The target is a bacterial arsenate reductase: MYELIADKMTILYGIKNCDSVKKARLWLDNHEVTYQFHDFRVDGLSPEQLADFIDKAGWENLLNKRSTSWRQLDDQQKTNLNVSKATSLMLDNLTLIKRPVLETGEQLFIGFNTEKYQTLL

The starting nanobody, numbered sequentially along its chain: QVQLVESGGGLVQAGGSLRLSCAASGSTDSIVFTGWYRQAPGKERELVAAIFTIIDFIYYADSVKGRFTISRDNAKNTVYLQMNSLKPEDTAVYYCAARPQGSRYNYWGQGTQVTVSS

Backbone model:
């Protein structure tokens, strides 16, 4: 029998050296919230994990159009966006995903927001 | 509960084709993910192709793009993997997986062996 603990695990996704990720980690530590950190550049992100993010939050909320990676895309990659194209872009380059992403139970929080994080307490 | 049965594996010469089938039964009316994984000896299981129904996205691993096609026949509750231009590197046990809406876990088939000879 396989027992899963992940149902109640809080996971913070992001890039370790990103300022907003550091702020989120500090907030979680200060409030004694137990979490696992998932670094996109070290741990990657599976197609299943990204599909779950998109199902919960929508691709438009996840796609980071303010990143250097976005600005480096050519014009054809940026036009006529839909869920399929955005999914492919984010799978090809995880820095196109907004960070941090906080997953807790069935909830997904995009970006660091102290008001939303307060609901964890 | 979902039950998955793979078929269509076998021995084929390089350059040949095989079509794998994954028949699903049980509570299949809310499947949001159906995919094919493969595992070669001594290697990690890898996702080869998948249909993510809710987000309307079909995924292919880079190693199989252009050669493999995943498709679904909803009337038969069956997902297919058409494998063309097969290479010895495609030799593996192929597993079908499916995930119902609201489940954290995939249901898995028993696997079907694909062996590609040079």
């Amino acid at each position: 029998m396989y027992e899963l603990i992940a149902d109640k695990m809080t996971i913070l996704y992001g890039i370790k050296n990103c300022d907003s990720v550091k702020k989120a980690r500090l907030w979680l530590d200060n409030h004694e919230v137990t979490y696992q950190f998932h670094d996109f550049r070290v741990d990657g992100l599976s197609p299943e994990q990204l599909a779950d993010f998109i199902d919960k939050a929508g691709w438009e909320n996840l796609l980071n159009k303010r990143s250097t990676s976005w600005r480096q895309l050519d014009d054809q990659q940026k036009t006529n966006l839909n869920v399929s194209k955005a999914t492919s872009l984010m799978l090809d380059n995880l820095t196109l995903i907004k960070r941090p992403v906080l997953e807790t139970g069935e909830q997904l929080f995009i970006g660091f927001n102290t008001e939303k994080y307060q609901t964890l307490l | 509960q979902v039950q998955l049965v793979e078929s269509g594996g076998g021995l084929v010469q390089a350059g040949g084709s095989l079509r794998l089938s994954c028949a699903a039964s049980g509570s299949t009316d809310s499947i949001v993910f159906t995919g094919w994984y493969r595992q070669a000896p001594g290697k990690e299981r890898e996702l080869v192709a998948a249909i993510f129904t809710i987000i309307d996205f079909i995924y292919y691993a880079d190693s199989v793009k252009g050669r493999f096609t995943i498709s679904r026949d909803n009337a038969k509750n069956t997902v297919y993997l058409q494998m063309n231009s097969l290479k010895p590197e495609d030799t593996a046990v192929y597993y079908c997986a499916a995930r119902p809406q609201g489940s954290r876990y995939n249901y898995w088939g028993q696997g079907t062996q694909v062996t590609v000879s040079s």

Every structure and change in binding described here is a computational prediction, unconfirmed by measurement.

Q: Is I55T+R99L tolerated without loss of affinity?

A: Yes, and predicted affinity even improves. In CDR2, Ile55 lies against target Ala51 and Ile54, whereas the smaller Thr55 meets target Val83 in a shifted pose. In CDR3, Leu99 rests on target Glu48, which Arg99 only grazes. Either substitution could be responsible, and both enter the template, the best design so far.

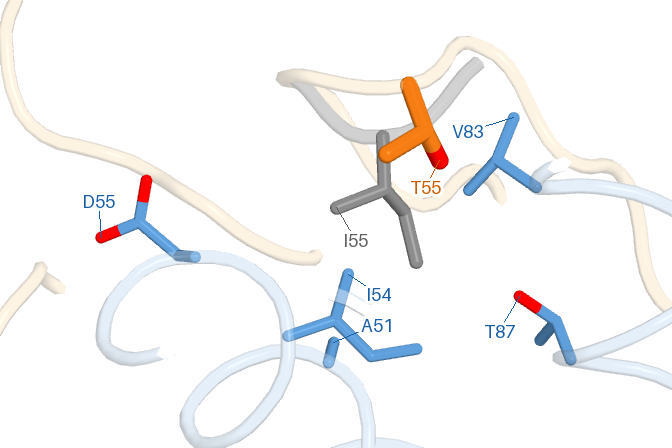
I55T near target Ala51, Ile54 and Val83, with the old side chain gray, the new one orange and target residues blue. Each close-up shows one of several predicted models, with close polar atoms joined by dashes; the text goes by what most predictions agree on, which may be fewer bonds.

Q: How does F33N+S103Y affect the thermodynamic favourability of binding?

A: Computed favourability drops sharply. The template's Phe33 covers Pro47, Glu48 and Ala51 on a target helix, while its Ser103 hardly reaches target Asp52. The variant cannot be placed reliably, but a small, polar asparagine probably makes a poor cover for that patch.

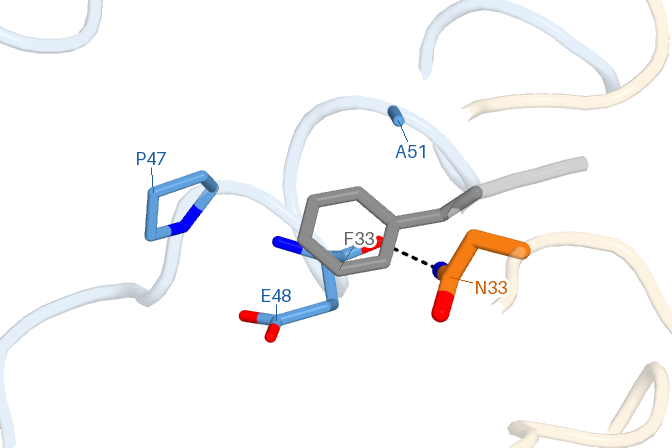
F33N beside target Pro47, Glu48 and Ala51.

Q: Does the F33L+Y59P variant hold onto the target as well as the template?

A: No, its predicted hold is far weaker, with no dependable pose. Leucine keeps binder position 33 hydrophobic but lacks the broad ring. Binder Tyr59 only brushes target Leu91, so any harm from proline may come from distorting the backbone.

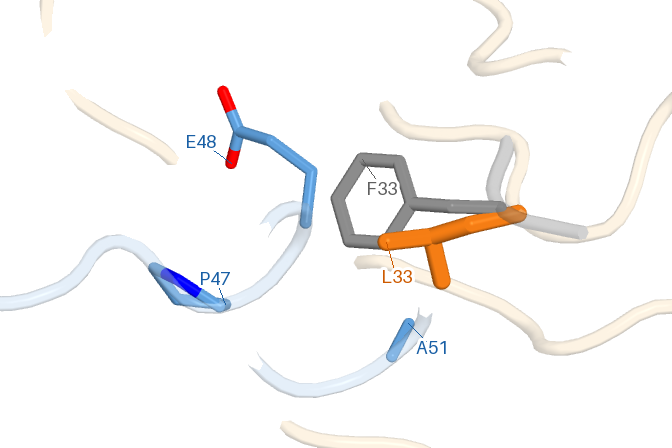
F33L overlaid on the template's pose, near target Pro47, Glu48 and Ala51.

Q: Would dropping F52W+F57H+L99F from the panel mean missing a better binder?

A: No, predicted binding declines steeply. In the template, Phe52 sits against target Pro47, Ala51 and Thr87, Phe57 against target Ser84, Thr87, Ser88 and Leu91, and Leu99 against target Glu48. Extra bulk at 52 and 99 or a more polar ring at 57 could spoil this fit, though no trustworthy pose shows how.

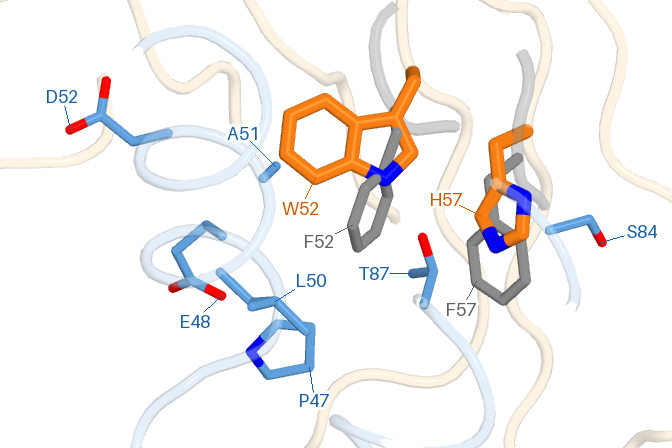
F52W+F57H overlaid on the template's pose, near target Pro47, Ala51, Ser84 and Thr87.

Q: Would V32I+Q101H+S103R be a step backward?

A: No, it is a predicted step forward. Where Ser103 offers little, the binder's Arg103 forms salt bridges with target Glu3 and Asp7. Binder His101 keeps glutamine's hydrogen bond to target Asp55 and adds packing, while Ile32 touches that aspartate as valine does. Positive charge plausibly suits this acidic surface, but the effects cannot be separated. All three join the template.

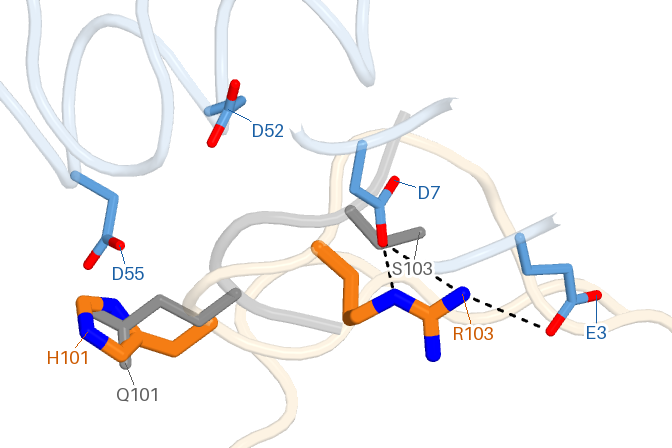
S103R+Q101H with target Glu3, Asp7, Asp52 and Asp55.

Q: Can the binder take F57L+R104L without losing affinity?

A: No, modelled affinity falls a long way, and the pose is uncertain. The template's Arg104 hydrogen-bonds to the target backbone at Ala6, Asp7 and Met9 and pairs with target Glu103. A leucine side chain can do neither, and losing the binder's Phe57 ring may add to the cost.

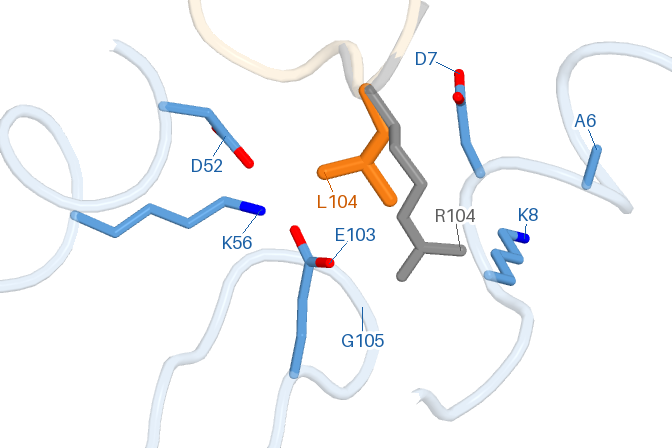
R104L overlaid on the template's pose, near target Ala6, Asp7 and Glu103.

Q: What does G102L+R104K do to the favourability of binding?

A: It goes down heavily in the prediction. Binder Leu102 gains packing on target Glu106, and Lys104 keeps the salt bridge to target Glu103. However, arginine's hydrogen bonds to the target backbone vanish, as do binder Arg103's salt bridges. Charge alone may not replace arginine, or the loop may need glycine's flexibility.

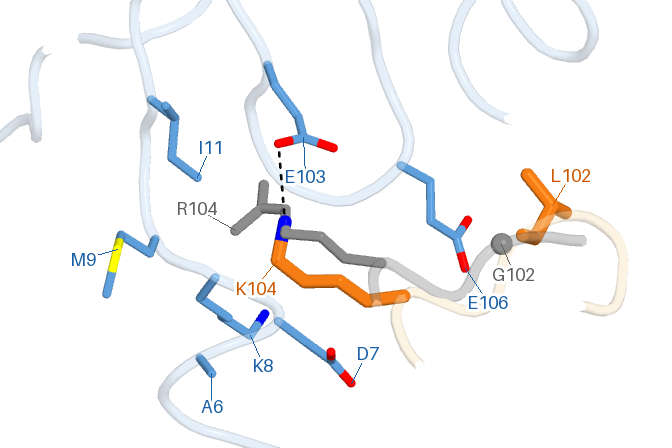
R104K+G102L with target Ala6, Asp7, Met9, Glu103 and Glu106.

Q: Does the I54N+N106R variant grip the target as well as before?

A: Yes, and it is predicted to grip better. Binder Asn54 hydrogen-bonds to target Asp55, where isoleucine only packs. Binder Asn106 scarcely meets target Glu48, but Arg106 forms salt bridges with both Glu48 and Glu3, pairs backbones with Glu3 and lies against target Ile5.

The pose shifts, moving binder Arg103 from target Glu3 towards Ile5 and Asp52 and breaking binder Tyr37's hydrogen bond to target Glu48. Both new side chains seem suited to their acidic neighbours, and both enter the template.

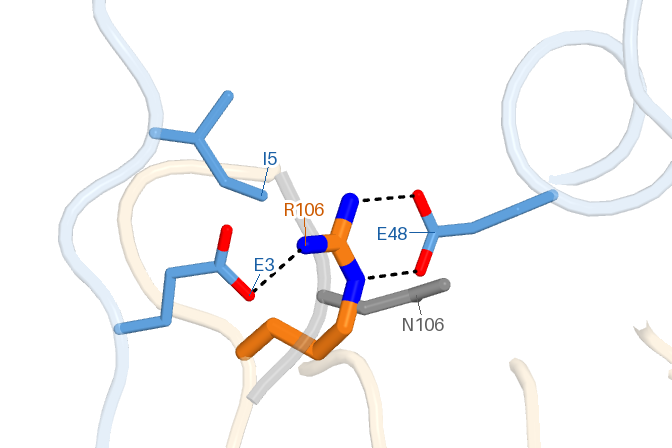
N106R with target Glu3, Ile5 and Glu48.

Q: Would leaving out Y59S+Y105W mean overlooking a better binder?

A: No, it is expected to bind much less well. Binder Ser59 loses tyrosine's contact with target Pro47. At binder position 105, tyrosine lies on target Tyr2 and Leu4, while tryptophan moves to Glu3 and Asp7. Two backbone hydrogen bonds also disappear, suggesting that CDR3 slips out of line with the target's N-terminal strand.

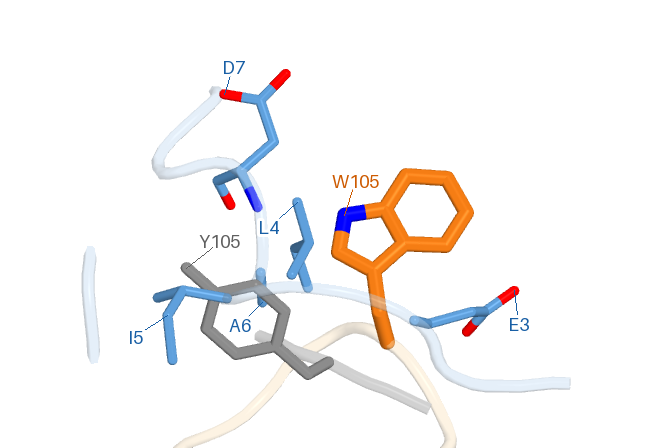
Y105W near target Glu3, Leu4 and Asp7, with the template overlaid on the new pose.

Q: Would F57Y+R106M set this binder back?

A: Yes, modelled binding worsens. Binder Tyr57 touches the same target residues as phenylalanine. Met106 rests on target Glu48 but loses arginine's salt bridges and its backbone bond to target Glu3, and the pose shifts. That makes R106M the likelier cause, though it is not tested alone.

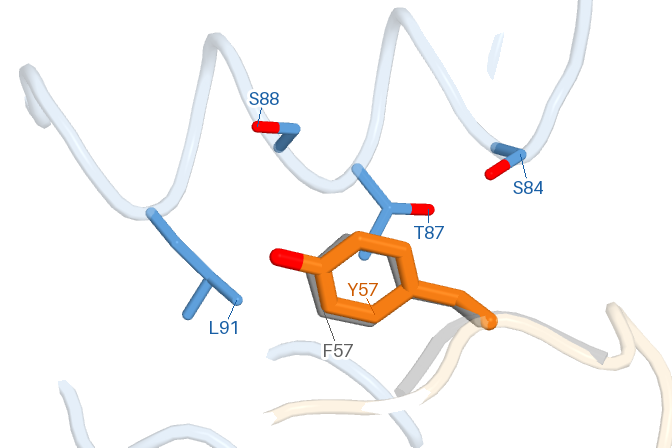
F57Y against target Ser84, Thr87, Ser88 and Leu91.

Q: Is affinity preserved with F33N+R103Y+Y105F?

A: No, a large loss is predicted, and no reliable pose emerges. The binder again gives up its Phe33 ring, and an uncharged tyrosine cannot reproduce Arg103's salt bridges to target Asp52 and Glu103. Y105F removes only a hydroxyl, but its own effect is hidden among the others.

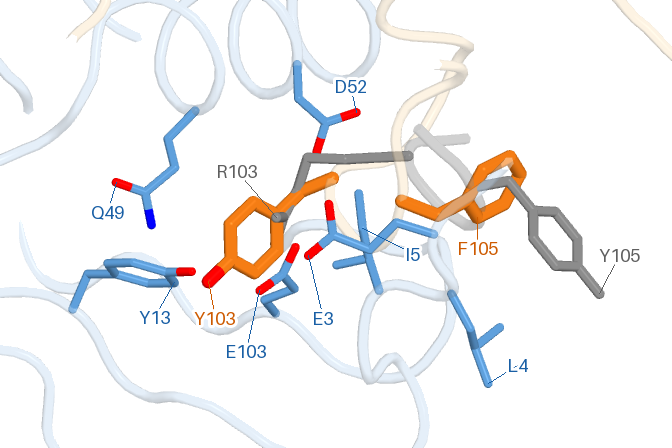
R103Y+Y105F overlaid on the template's pose, near target Leu4, Ile5, Asp52 and Glu103.

Q: How does binding favourability respond to F52Y+R106H?

A: The computed favourability falls greatly. Binder Tyr52 trades packing on target Pro47 for a hydrogen bond to its backbone. His106 touches target Glu48 but loses arginine's links to target Glu3 and Ile5. A shorter, mostly neutral histidine probably cannot bridge the two glutamates, and the added hydroxyl may also disturb the fit.

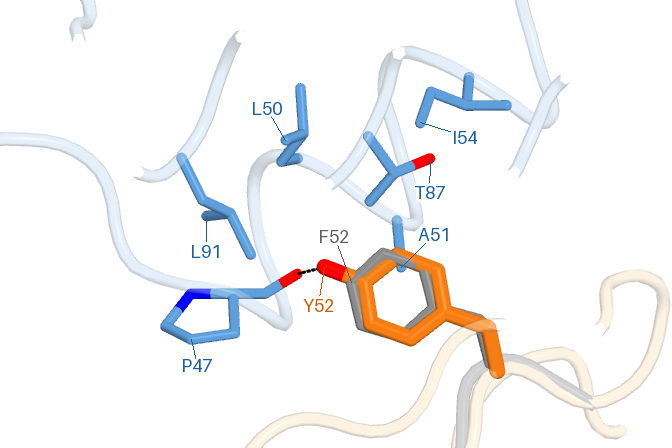
F52Y among target Pro47, Ala51 and Thr87.

Q: Does the F33Y+F57Q variant hold on as firmly as the template?

A: No, its modelled grip is much looser. Binder Tyr33 keeps phenylalanine's contacts, but Gln57 loses target Ser84 and Leu91, and binder Asn54 no longer bonds to target Asp55. Flexible, polar glutamine looks a poor replacement for a flat ring on this helix, although F33Y may contribute.

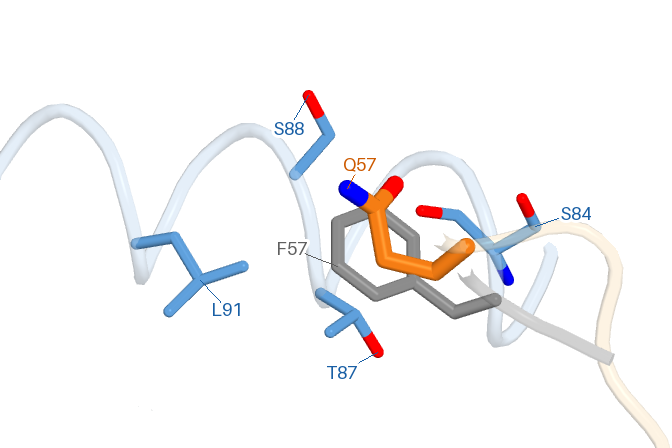
F57Q beside target Ser84, Thr87, Ser88 and Leu91.

Q: If L99K+Y105E leaves the panel, does a better binder go with it?

A: No, predicted binding is far poorer, and the variant has no clear placement. Glutamate at binder position 105 removes the ring lying on target Tyr2 and Leu4 and brings negative charge to an acidic region. Lys99 might seem a match for target Glu48, but it does not rescue the pair.

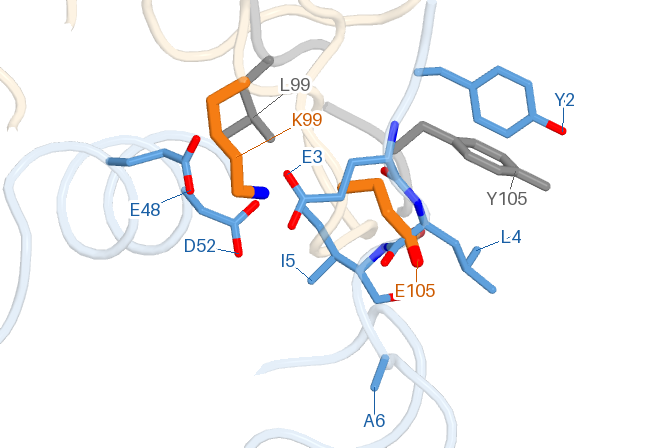
Y105E+L99K overlaid on the template's pose, near target Tyr2, Leu4 and Glu48.

Q: Is G102R+R106Y a move backward or forward?

A: It is a long way backward, by prediction. Binder Arg102 adds a backbone hydrogen bond to target Asp55, which glycine only skims. Tyr106 keeps the backbone pairing with target Glu3 but loses both salt bridges. An arginine elsewhere in the loop apparently does not compensate, and replacing glycine may carry its own cost.

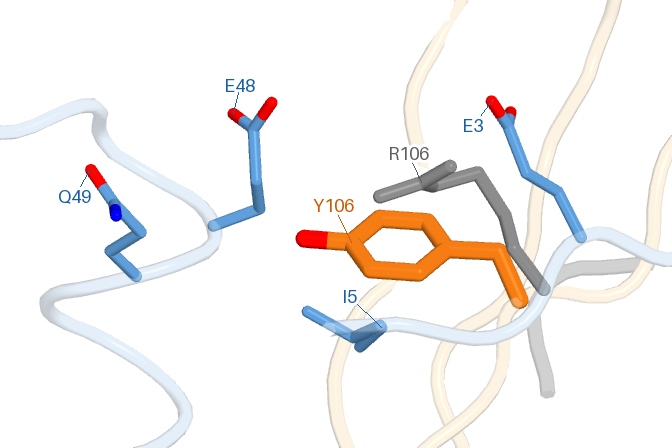
R106Y with target Glu3, Ile5 and Glu48.

Q: Is I32Y+G102K tolerated with affinity intact?

A: No, expected affinity drops substantially. Binder Ile32 touches target Asp52 and Asp55, whereas Tyr32 meets Ala51 and Asp55. Binder Lys102 bonds through its backbone to target Asp55, while binder Asn54 loses its bond there. These modest exchanges do not explain so large a decline.

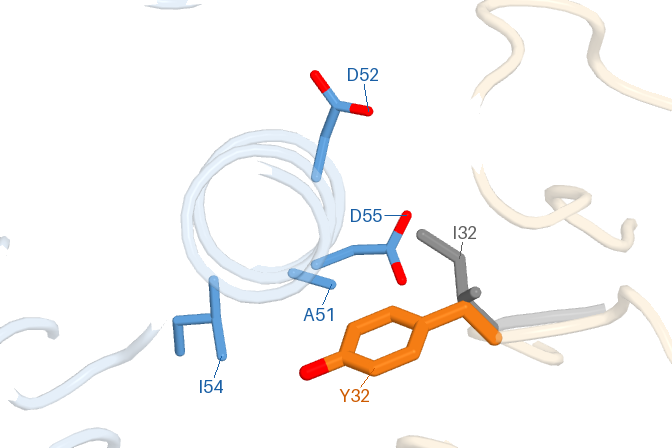
I32Y near target Ala51, Asp52 and Asp55.

Q: Which way does F52L+R106N move the favourability of binding?

A: Far down, according to the computation. Binder Leu52 keeps target Pro47 and Ala51 but no longer reaches Thr87. Returning to Asn106 removes the salt bridges to target Glu3 and Glu48, and the pose shifts. Both losses plausibly matter, and the template stays as it is.

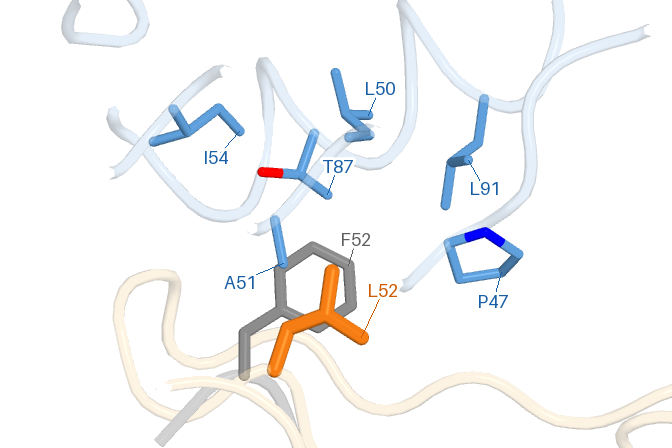
F52L among target Pro47, Ala51 and Thr87.

The best design overall carries V32I+I54N+I55T+R99L+Q101H+S103R+N106R and is predicted to bind far better than the start, with a confidently modelled interface.

Its sequence: QVQLVESGGGLVQAGGSLRLSCAASGSTDSIIFTGWYRQAPGKERELVAAIFTNTDFIYYADSVKGRFTISRDNAKNTVYLQMNSLKPEDTAVYYCAALPHGRRYRYWGQGTQVTVSS

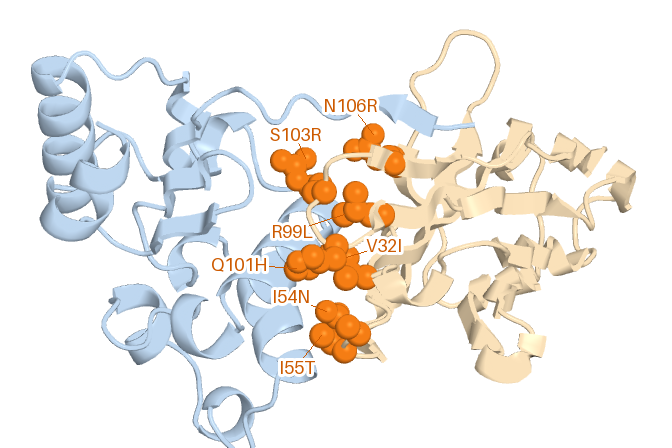
The final complex, with the target pale blue, the binder pale orange and side chains that differ from the start as orange spheres.

For this target, the predictions favour aromatic rings against the helices. Binder Phe33 and Phe52 cover target Pro47 and Ala51, and binder Phe57 covers the face from target Ser84 to Leu91. Around them, the favoured design has a small Thr55, aliphatic Ile32 and Leu99, and hydrogen-bonding Asn54 and His101 facing target Asp55.

In CDR3, they favour well-placed arginines: Arg103 for target Asp52 and Glu103, and Arg106 for target Glu3 and Glu48. Binder Arg104, Arg106 and Trp108 pair backbones with the target's N-terminal segment, while binder Tyr105 lies on target Tyr2 and Leu4.

The predictions argue against shrinking the phenylalanines or making them polar, removing those arginines, or replacing binder Gly102 or Tyr105. Because every step combines substitutions, these preferences are inferences from recurring patterns.